Mutating a minibinder against a DUF309 protein

A tryptophan flanked by acidic side chains marks the binding site on this target, a DUF309 domain-containing protein from the Rhizobium/Agrobacterium group. The starting 70-residue minibinder lays its first helix across that tryptophan, while its third and fourth helices reach nearby loops. All structures and mutation effects here are computed predictions, not measurements.

Target sequence: MPVDATIGSEEFLWGEDLFNHGYYWEAHEAWEGIWHISDKGSEIRAVLKGLILLSAAGVKIREGKRAAAMRHAGRAAGLFRNLADGQRHHFERALDIRLDMLAERAETTAAAPPALLGASRGRPEPVFEFILGSELAPPFT

Starting binder: SRKVLSLLRFFTRKKYRAIKAVARGDKEEMRRVLREIKEFLERYADDPDLKEMAERLGIEPFVRKVERYL

Folding the sequences together gives this model.
């Protein structure tokens, strides 16, 4: 599946919306589904793995498992930083964040997670202070 | 939690359709998606989970952005 078709897919957007609302296990599953059918060695496969690991870090942060969270975040950051330049701008547009910034935010959040003492409301509290994907940015015509 | 996830999925699907419609200039589809969103919000206006979800997703600003292409 081409990169644009994958990052423009409903299931990729679903992963973003889930992640942004703190549903990290569900985001992990949504992006893993796409990852399974992605071409081995492709840039999209690497980005999806990074997002899957970032979601796993979110789960571990919420569980209070600092070492595991930092390992997952570090692996995600490595994938984001080491992405070849060929498709980088497409991924950064789709995620609405520079990949080096995403890598930095993953590491700093895992190393110094927010206090979640009031997080027992009726919905999960996001642990990351950034939002993936923009609001709709209709193409300029 | 299941109700909240269903609400989130509903808006994700509408956003996806609108994004595709804007990209190809399909104004009739834009109008249909916006109508579906507005009717859903009106029908369940008293639901606090819906109100919170719509606000967090920026549904109203999103609707306004799509309307600019009509």
């Amino acid at each position: 599946m081409p990169v644009d078709a994958t990052i423009g897919s409903e299931e990729f957007l679903w992963g973003e919306d889930l992640f942004n609302h703190g549903y990290y296990w569900e985001a992990h599953e949504a992006w893993e589904g796409i990852w399974h059918i992605s071409d081995k060695g492709s840039e999209i496969r690497a980005v999806l793995k990074g997002l899957i690991l970032l979601s796993a870090a979110g789960v571990k942060i919420r569980e209070g498992k600092r070492a595991a969270a930092m390992r997952h975040a570090g692996r995600a950051a490595g994938l984001f930083r080491n992405l070849a330049d060929g498709q980088r701008h497409h991924f950064e547009r789709a995620l609405d964040i520079r990949l080096d910034m995403l890598a930095e935010r993953a590491e700093t959040t895992a190393a110094a997670p927010p206090a979640l003492l009031g997080a027992s409301r009726g919905r999960p509290e996001p642990v990351f202070e950034f939002i993936l994907g923009s609001e709709l940015a209709p193409p300029f015509t | 939690s299941r109700k909240v996830l269903s609400l989130l999925r509903f808006f994700t699907r509408k956003k996806y359709r609108a994004i595709k419609a804007v990209a190809r200039g399909d104004k009739e589809e834009m109008r249909r998606v916006l109508r579906e969103i507005k009717e859903f919000l009106e029908r369940y206006a008293d639901d606090p989970d819906l109100k919170e979800m719509a606000e967090r997703l920026g549904i109203e600003p999103f609707v306004r952005k799509v309307e600019r292409y009509l």

Each trial mutates the template, meaning the best design so far. Target residues are always identified as such; all others belong to the binder.

1. Which way do Leu8Tyr and Tyr16His shift affinity? Sharply downward, by prediction, so the template stays. In the first helix, Leu8 rests against target Trp14, Asp17, Leu18 and His21, and Tyr16 against target Ser9 and Glu10. The variant has no reliable bound arrangement. Tyrosine may crowd the leucine's space, but either mutation could be responsible.

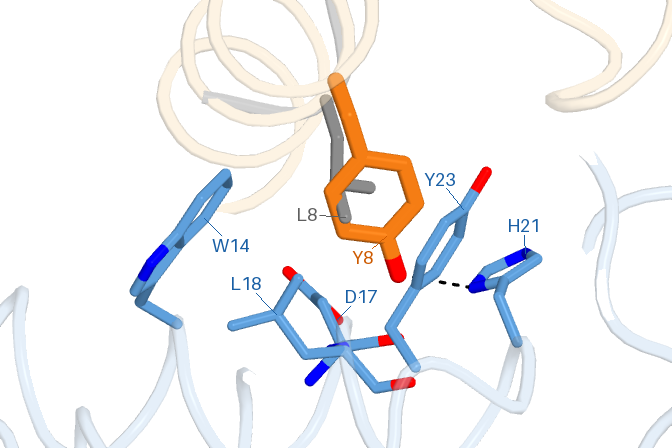
Leu8Tyr beside target Trp14, Asp17, Leu18, His21 and Tyr23, with the old side chain gray, the new one orange and target residues blue. Here and below, any dashes link polar atoms that lie close in one sampled model; the discussion ignores those that don't recur across predictions.

2. Would you keep or drop Val4Gln with Ile19Lys? Keep it; predicted binding improves, and this becomes the template. Val4 only grazes target Tyr23, whereas Gln4 hydrogen-bonds to the backbone of target Arg121 and lies against target Arg123. Lys19 retains isoleucine's contact with target Leu136, adding target Glu135 and a hydrogen bond to the backbone of target Ser134. Ser1 and Tyr69 also gain bonds to the target backbone. Long polar side chains plausibly suit these loops, whose backbone groups are available as partners.

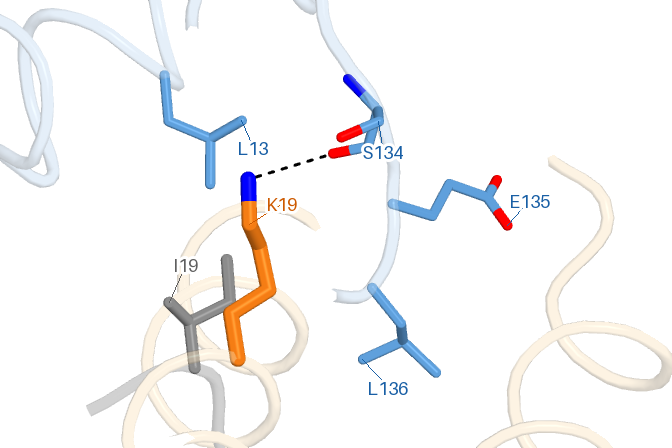
Ile19Lys beside target Leu13, Ser134, Glu135 and Leu136.

3. How does Ser1Ala with Lys65Asp stack up against the template? Far behind in predicted binding, with no dependable placement. Ser1 bonds to target Gly122 backbone to backbone, which alanine could also do. Lys65 forms a salt bridge with target Glu135, so reversing its charge is the likelier cause.

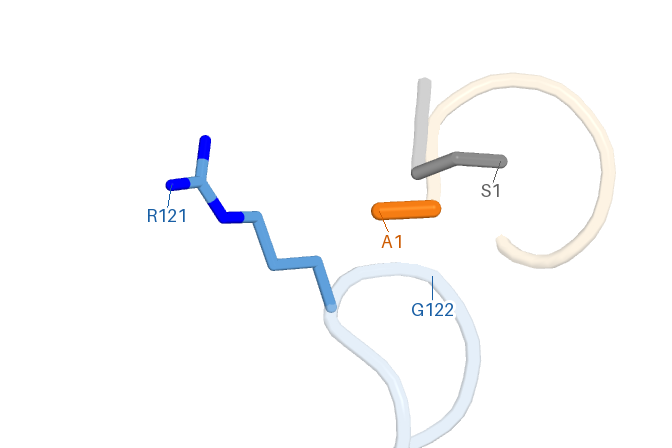
Ser1Ala beside target Arg121 and Gly122.

4. True or false: Leu8Tyr with Thr12Tyr binds about as well as the template? False; it is predicted to bind far worse. Tyr8 keeps leucine's neighbours and adds hydrogen bonds to target Asp17 and His21. Tyr12 trades threonine's bond to target Asp17 for bonds to the target backbone. Meanwhile, Lys15 loses its salt bridge to target Asp17, and Ser1 and Gln4 lose loop contacts. The larger rings seem to disturb more than their new bonds repay.

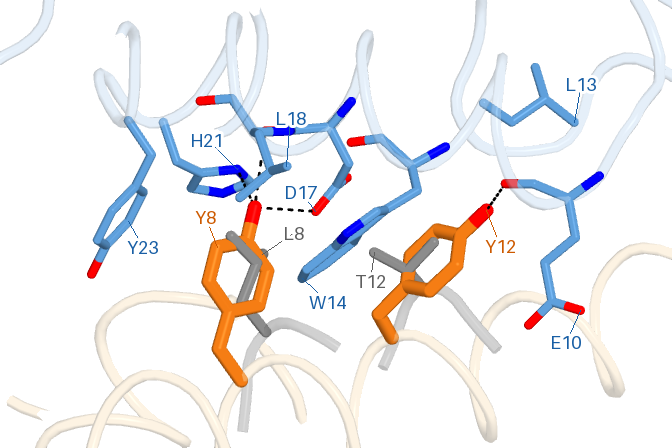
Leu8Tyr and Thr12Tyr among target Glu10, Trp14, Asp17 and His21.

5. Does binding rise after Lys15Arg and Tyr16Ala? No, it is predicted to fall. Arg15 preserves the salt bridge to target Asp17. Ala16 still touches target Glu10 but gives up target Ser9, and Tyr69 loses its bond to the backbone of target Ala137. Removing the ring's broad surface may explain the decline, though the arginine could contribute.

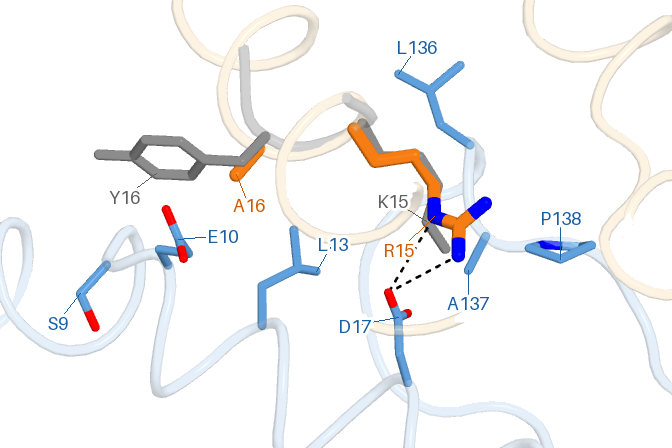
Lys15Arg and Tyr16Ala near target Ser9, Glu10, Leu13 and Asp17.

6. Do Tyr16Trp and Met30Leu make the binder bind better? Yes, modelled binding goes up, and both enter the template. Trp16 keeps tyrosine's contacts with target Ser9 and Glu10 and adds a hydrogen bond to the backbone of target Gly8, while Arg13 settles against target Glu10. Position 30, in the second helix, makes no lasting target contact with either side chain, so the tryptophan is the more plausible contributor.

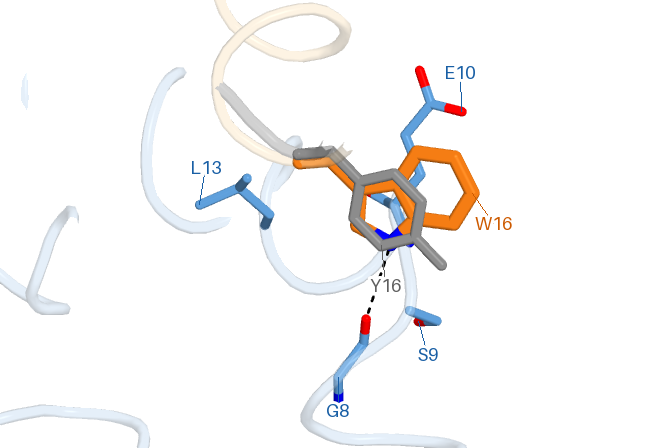
Tyr16Trp beside target Gly8, Ser9, Glu10 and Leu13.

7. In which direction do Arg9Ala and Ala18Asp move affinity? Downward; predicted affinity drops steeply, and the binder's position becomes uncertain. Arg9 bridges to target Glu10 and Glu11 and leans on target Trp14, roles alanine cannot fill. Ala18 just brushes target Leu136, an unpromising neighbour for a charged aspartate. Both mutations may hurt.

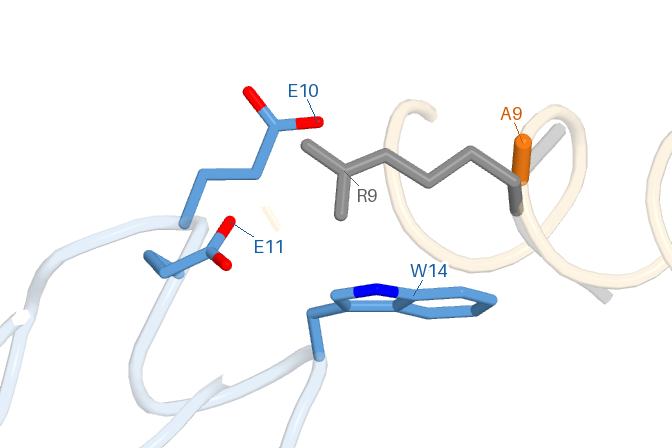
Arg9Ala, laid onto the template's pose, beside target Glu10, Glu11 and Trp14.

8. Is Leu8Phe with Lys20Pro one to keep or drop? Drop it; computed binding suffers badly, and no convincing complex emerges. Phenylalanine may fit poorly where Leu8 nestles among target Trp14, Asp17, Leu18 and Tyr23. However, proline removes Lys20's bond to the backbone of target Gly8 and tends to break helices, which could be enough alone.

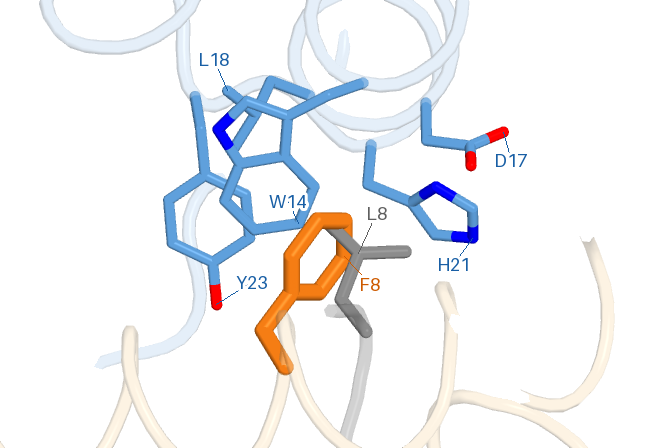
Leu8Phe beside target Trp14, Asp17, Leu18, His21 and Tyr23.

9. Where does Thr12Tyr with Arg13Lys stand against the template? Far behind on predicted binding, without a trustworthy pose. Thr12 fits against target Leu13 and Trp14 while bonding to target Asp17, and Arg13 pairs with target Glu10. Lysine keeps that positive charge, so suspicion falls mainly on the bulky tyrosine, also present in trial 4.

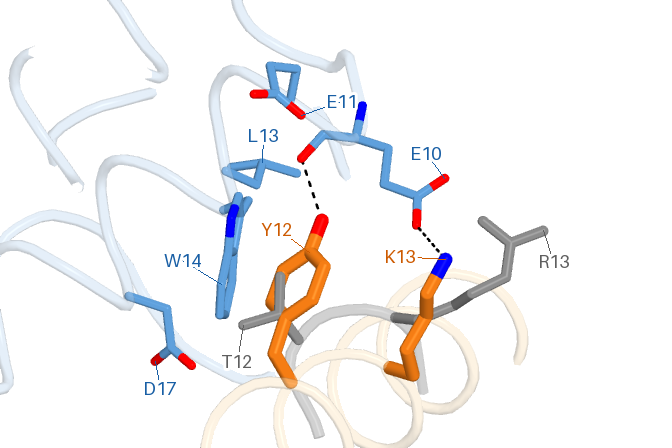
Thr12Tyr and Arg13Lys near target Glu10, Leu13, Trp14 and Asp17.

10. True or false: Arg9Gln with Phe62Asp leaves binding about the same? False; expected binding is much weaker, and the binder cannot be placed reliably. Neutral glutamine cannot reproduce Arg9's salt bridges to target Glu10 and Glu11. In the fourth helix, Phe62 lies against target Glu135 and Leu136, where aspartate would replace hydrophobic contact with possible repulsion.

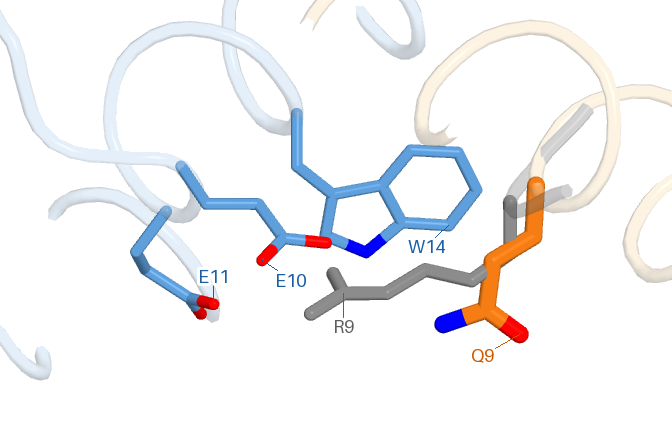
Arg9Gln beside target Glu10, Glu11 and Trp14.

11. Does binding increase with Ala18Tyr and Arg56Ile? No, it falls sharply in the prediction, leaving no credible bound structure. Isoleucine removes Arg56's positive charge from beside target Arg123, which looks helpful in isolation. Tyrosine may be too large for Ala18's place near target Leu136, but the contacts cannot settle the cause.

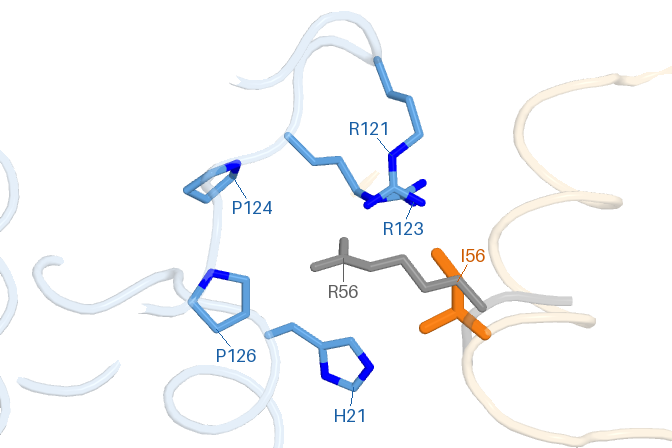
Arg56Ile near target His21, Arg121 and Arg123.

12. Do Glu52Ile and Phe62Leu strengthen binding? No, modelled binding is far worse. Glu52, in the third helix, forms salt bridges with target Arg121 and Arg123, and Phe62 meets target Glu135 and Leu136. Neither replacement holds a steady contact, and Lys19 loses its bond to target Ser134. The grip on both loops appears to loosen, despite a new contact between Leu5 and target Glu26.

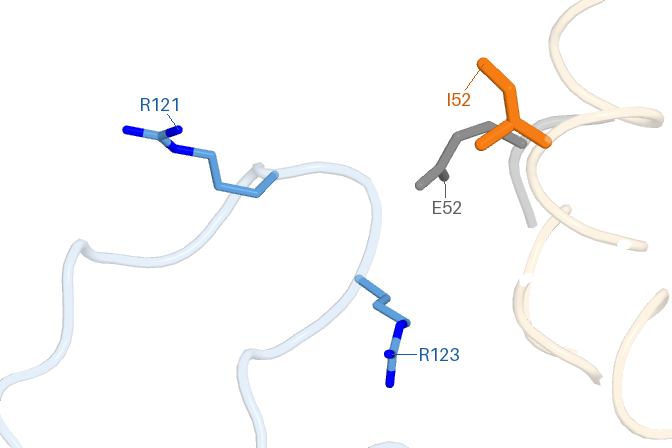
Glu52Ile beside target Arg121 and Arg123.

13. Which way does affinity go with Lys19Met and Lys65Arg? Far downward, by prediction, with the binding geometry unresolved. Methionine resembles lysine in length but cannot donate Lys19's hydrogen bond to the backbone of target Ser134. Arginine could in principle preserve Lys65's salt bridge to target Glu135, making position 19 the stronger suspect.

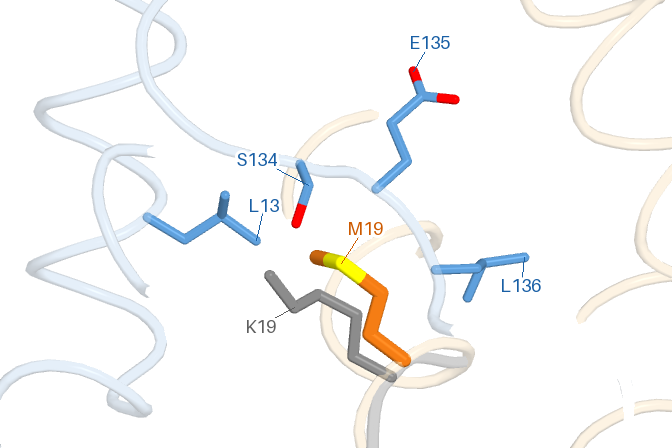
Lys19Met, laid onto the template's pose, near target Ser134, Glu135 and Leu136.

14. Would you keep or drop Lys14Met with Arg56Val? Keep it; predicted binding improves, and both join the template. Arg56 presses against the like-charged target Arg123, whereas Val56 only skims that residue and target His21. Asp49 gains a salt bridge to target Arg121, and Val22 reaches target Leu136. Position 14 has no steady target contact before or after. Relief of repulsion is a reasonable explanation, and would suggest that Ala18Tyr masks a similar benefit in trial 11.

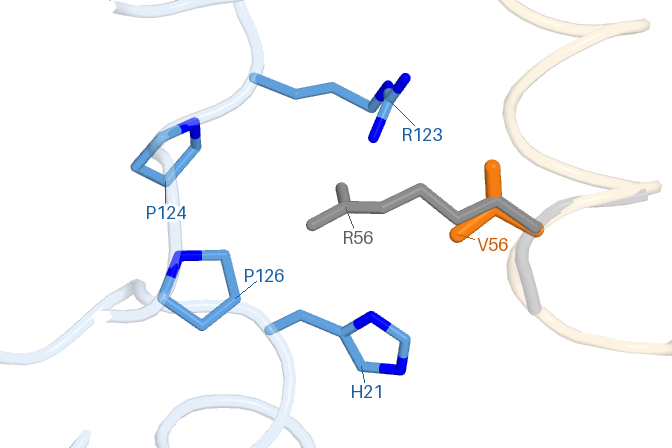
Arg56Val near target His21, Arg123, Pro124 and Pro126.

15. How does Thr12Asn with Tyr69Phe compare with the template? It trails far behind in computed binding. Asn12 still bonds to target Asp17. Phe69 moves to target Phe140, abandoning tyrosine's contacts with target Leu136 and Pro139 and its bond to the backbone of target Ala137. Lys19 also loses its bond to target Ser134. The tyrosine hydroxyl may help align this loop, although Asn12 could share the blame.

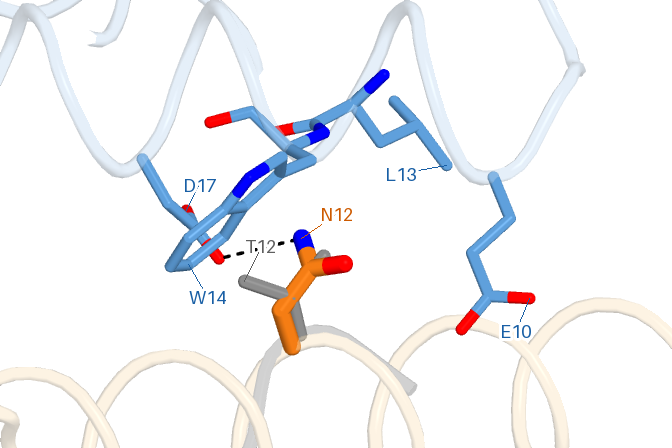
Thr12Asn beside target Glu10, Leu13, Trp14 and Asp17.

16. True or false: Gln4Glu with Leu8Lys roughly matches the template? False; its predicted binding is much worse. Glu4 gains a salt bridge with target Arg123 but loses glutamine's bond to the backbone of target Arg121. Lys8 bonds to the backbone of target Asp17 but loses leucine's contact with target Leu18. Placing a charge among largely hydrophobic neighbours probably costs more than the new bonds return.

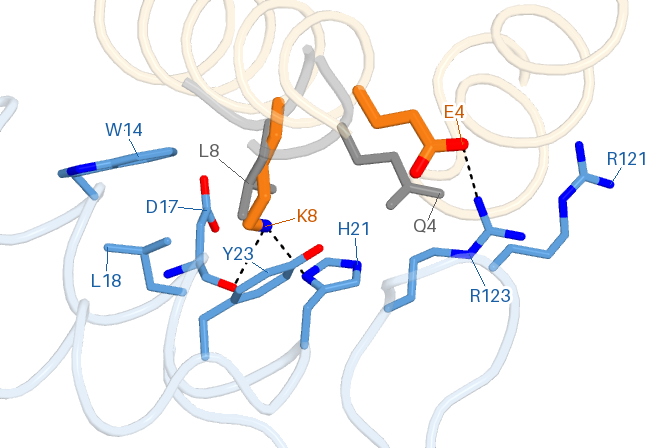
Gln4Glu and Leu8Lys among target Trp14, Asp17, Leu18, Arg121 and Arg123.

17. Does binding rise after Arg13Asn and Leu57Arg? No, it is expected to fall a long way. Asn13 replaces the salt bridge to target Glu10 with a hydrogen bond. Arg57 keeps leucine's contact with target His21 but brings positive charge close to target Arg123, while Asp49 and Glu52 lose their bridges to target Arg121. Both mutations appear to worsen the charge match.

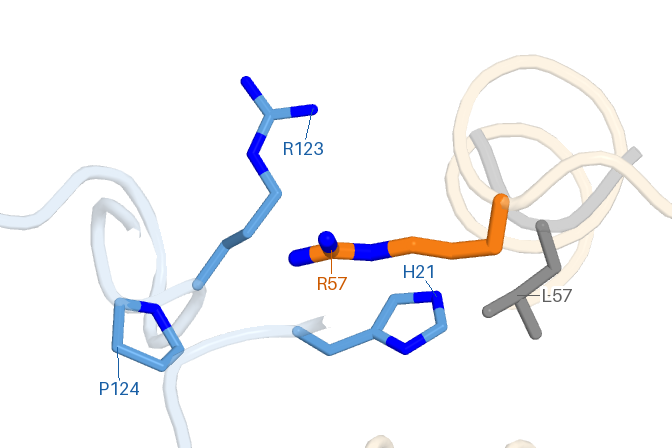
Leu57Arg beside target His21, Arg123 and Pro124.

18. Do Glu52Ser and Phe62Gly improve binding? No, predicted binding is far weaker. Ser52 offers a hydrogen bond to target Arg123 in place of glutamate's salt bridges. Phe62 only grazes target Leu136 in this template, as does Gly62, but glycine may destabilize the helix. Lys19 and Val22 lose contacts on that loop, and Lys15 takes them up, apparently without compensating.

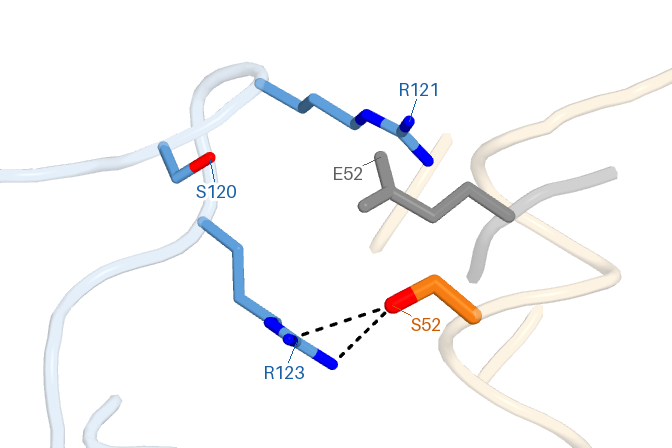
Glu52Ser beside target Ser120, Arg121 and Arg123.

19. In which direction do Leu8Tyr and Arg9Glu shift affinity? Steeply downward in the prediction, with no well-defined complex. Glutamate would face target Glu10 and Glu11, likely turning Arg9's attraction into repulsion. Tyrosine again puts a large ring where Leu8 meets target Trp14 and Leu18, so both may contribute.

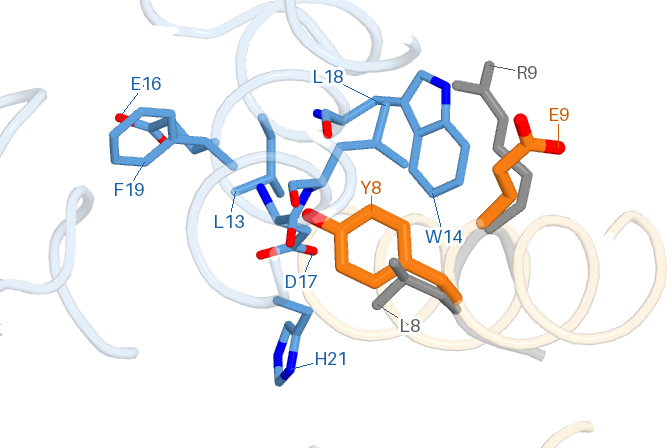
Leu8Tyr and Arg9Glu, laid onto the template's pose, near target Trp14, Asp17, Leu18 and His21.

The best design is the template from trial 14, carrying Val4Gln, Lys14Met, Tyr16Trp, Ile19Lys, Met30Leu and Arg56Val. It is predicted to bind far better than the starting binder.

Final binder: SRKQLSLLRFFTRMKWRAKKAVARGDKEELRRVLREIKEFLERYADDPDLKEMAEVLGIEPFVRKVERYL

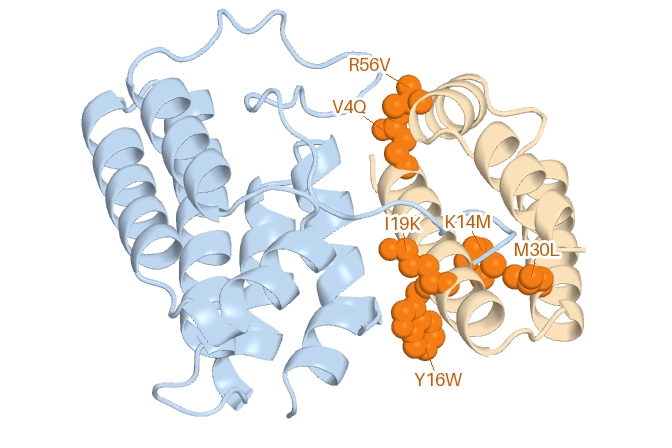
The final complex, with the target pale blue, the binder pale orange and side chains that differ from the start as orange spheres.

Because the mutations come in pairs, preferences at single positions remain inferences. Along the first helix, the predictions favor compact Leu8 and Thr12 against target Trp14, surrounded by positive charge: Arg9, Arg13 and Lys15 for target Glu10, Glu11 and Asp17. They also favor side chains that can hydrogen-bond to the backbone of the target's loops, namely Gln4, Trp16, Lys19 and Tyr69.

Near target Arg121 and Arg123 the preferred charge reverses, with acidic Asp49 and Glu52 and uncharged residues at 56 and 57. On the fourth helix, the predictions favor retaining Phe62 and pairing Lys65 with target Glu135. They argue against rings at 8 or 12, charge at 8, proline in the first helix, like charges facing across the interface, and giving up established bonds to the target's backbone.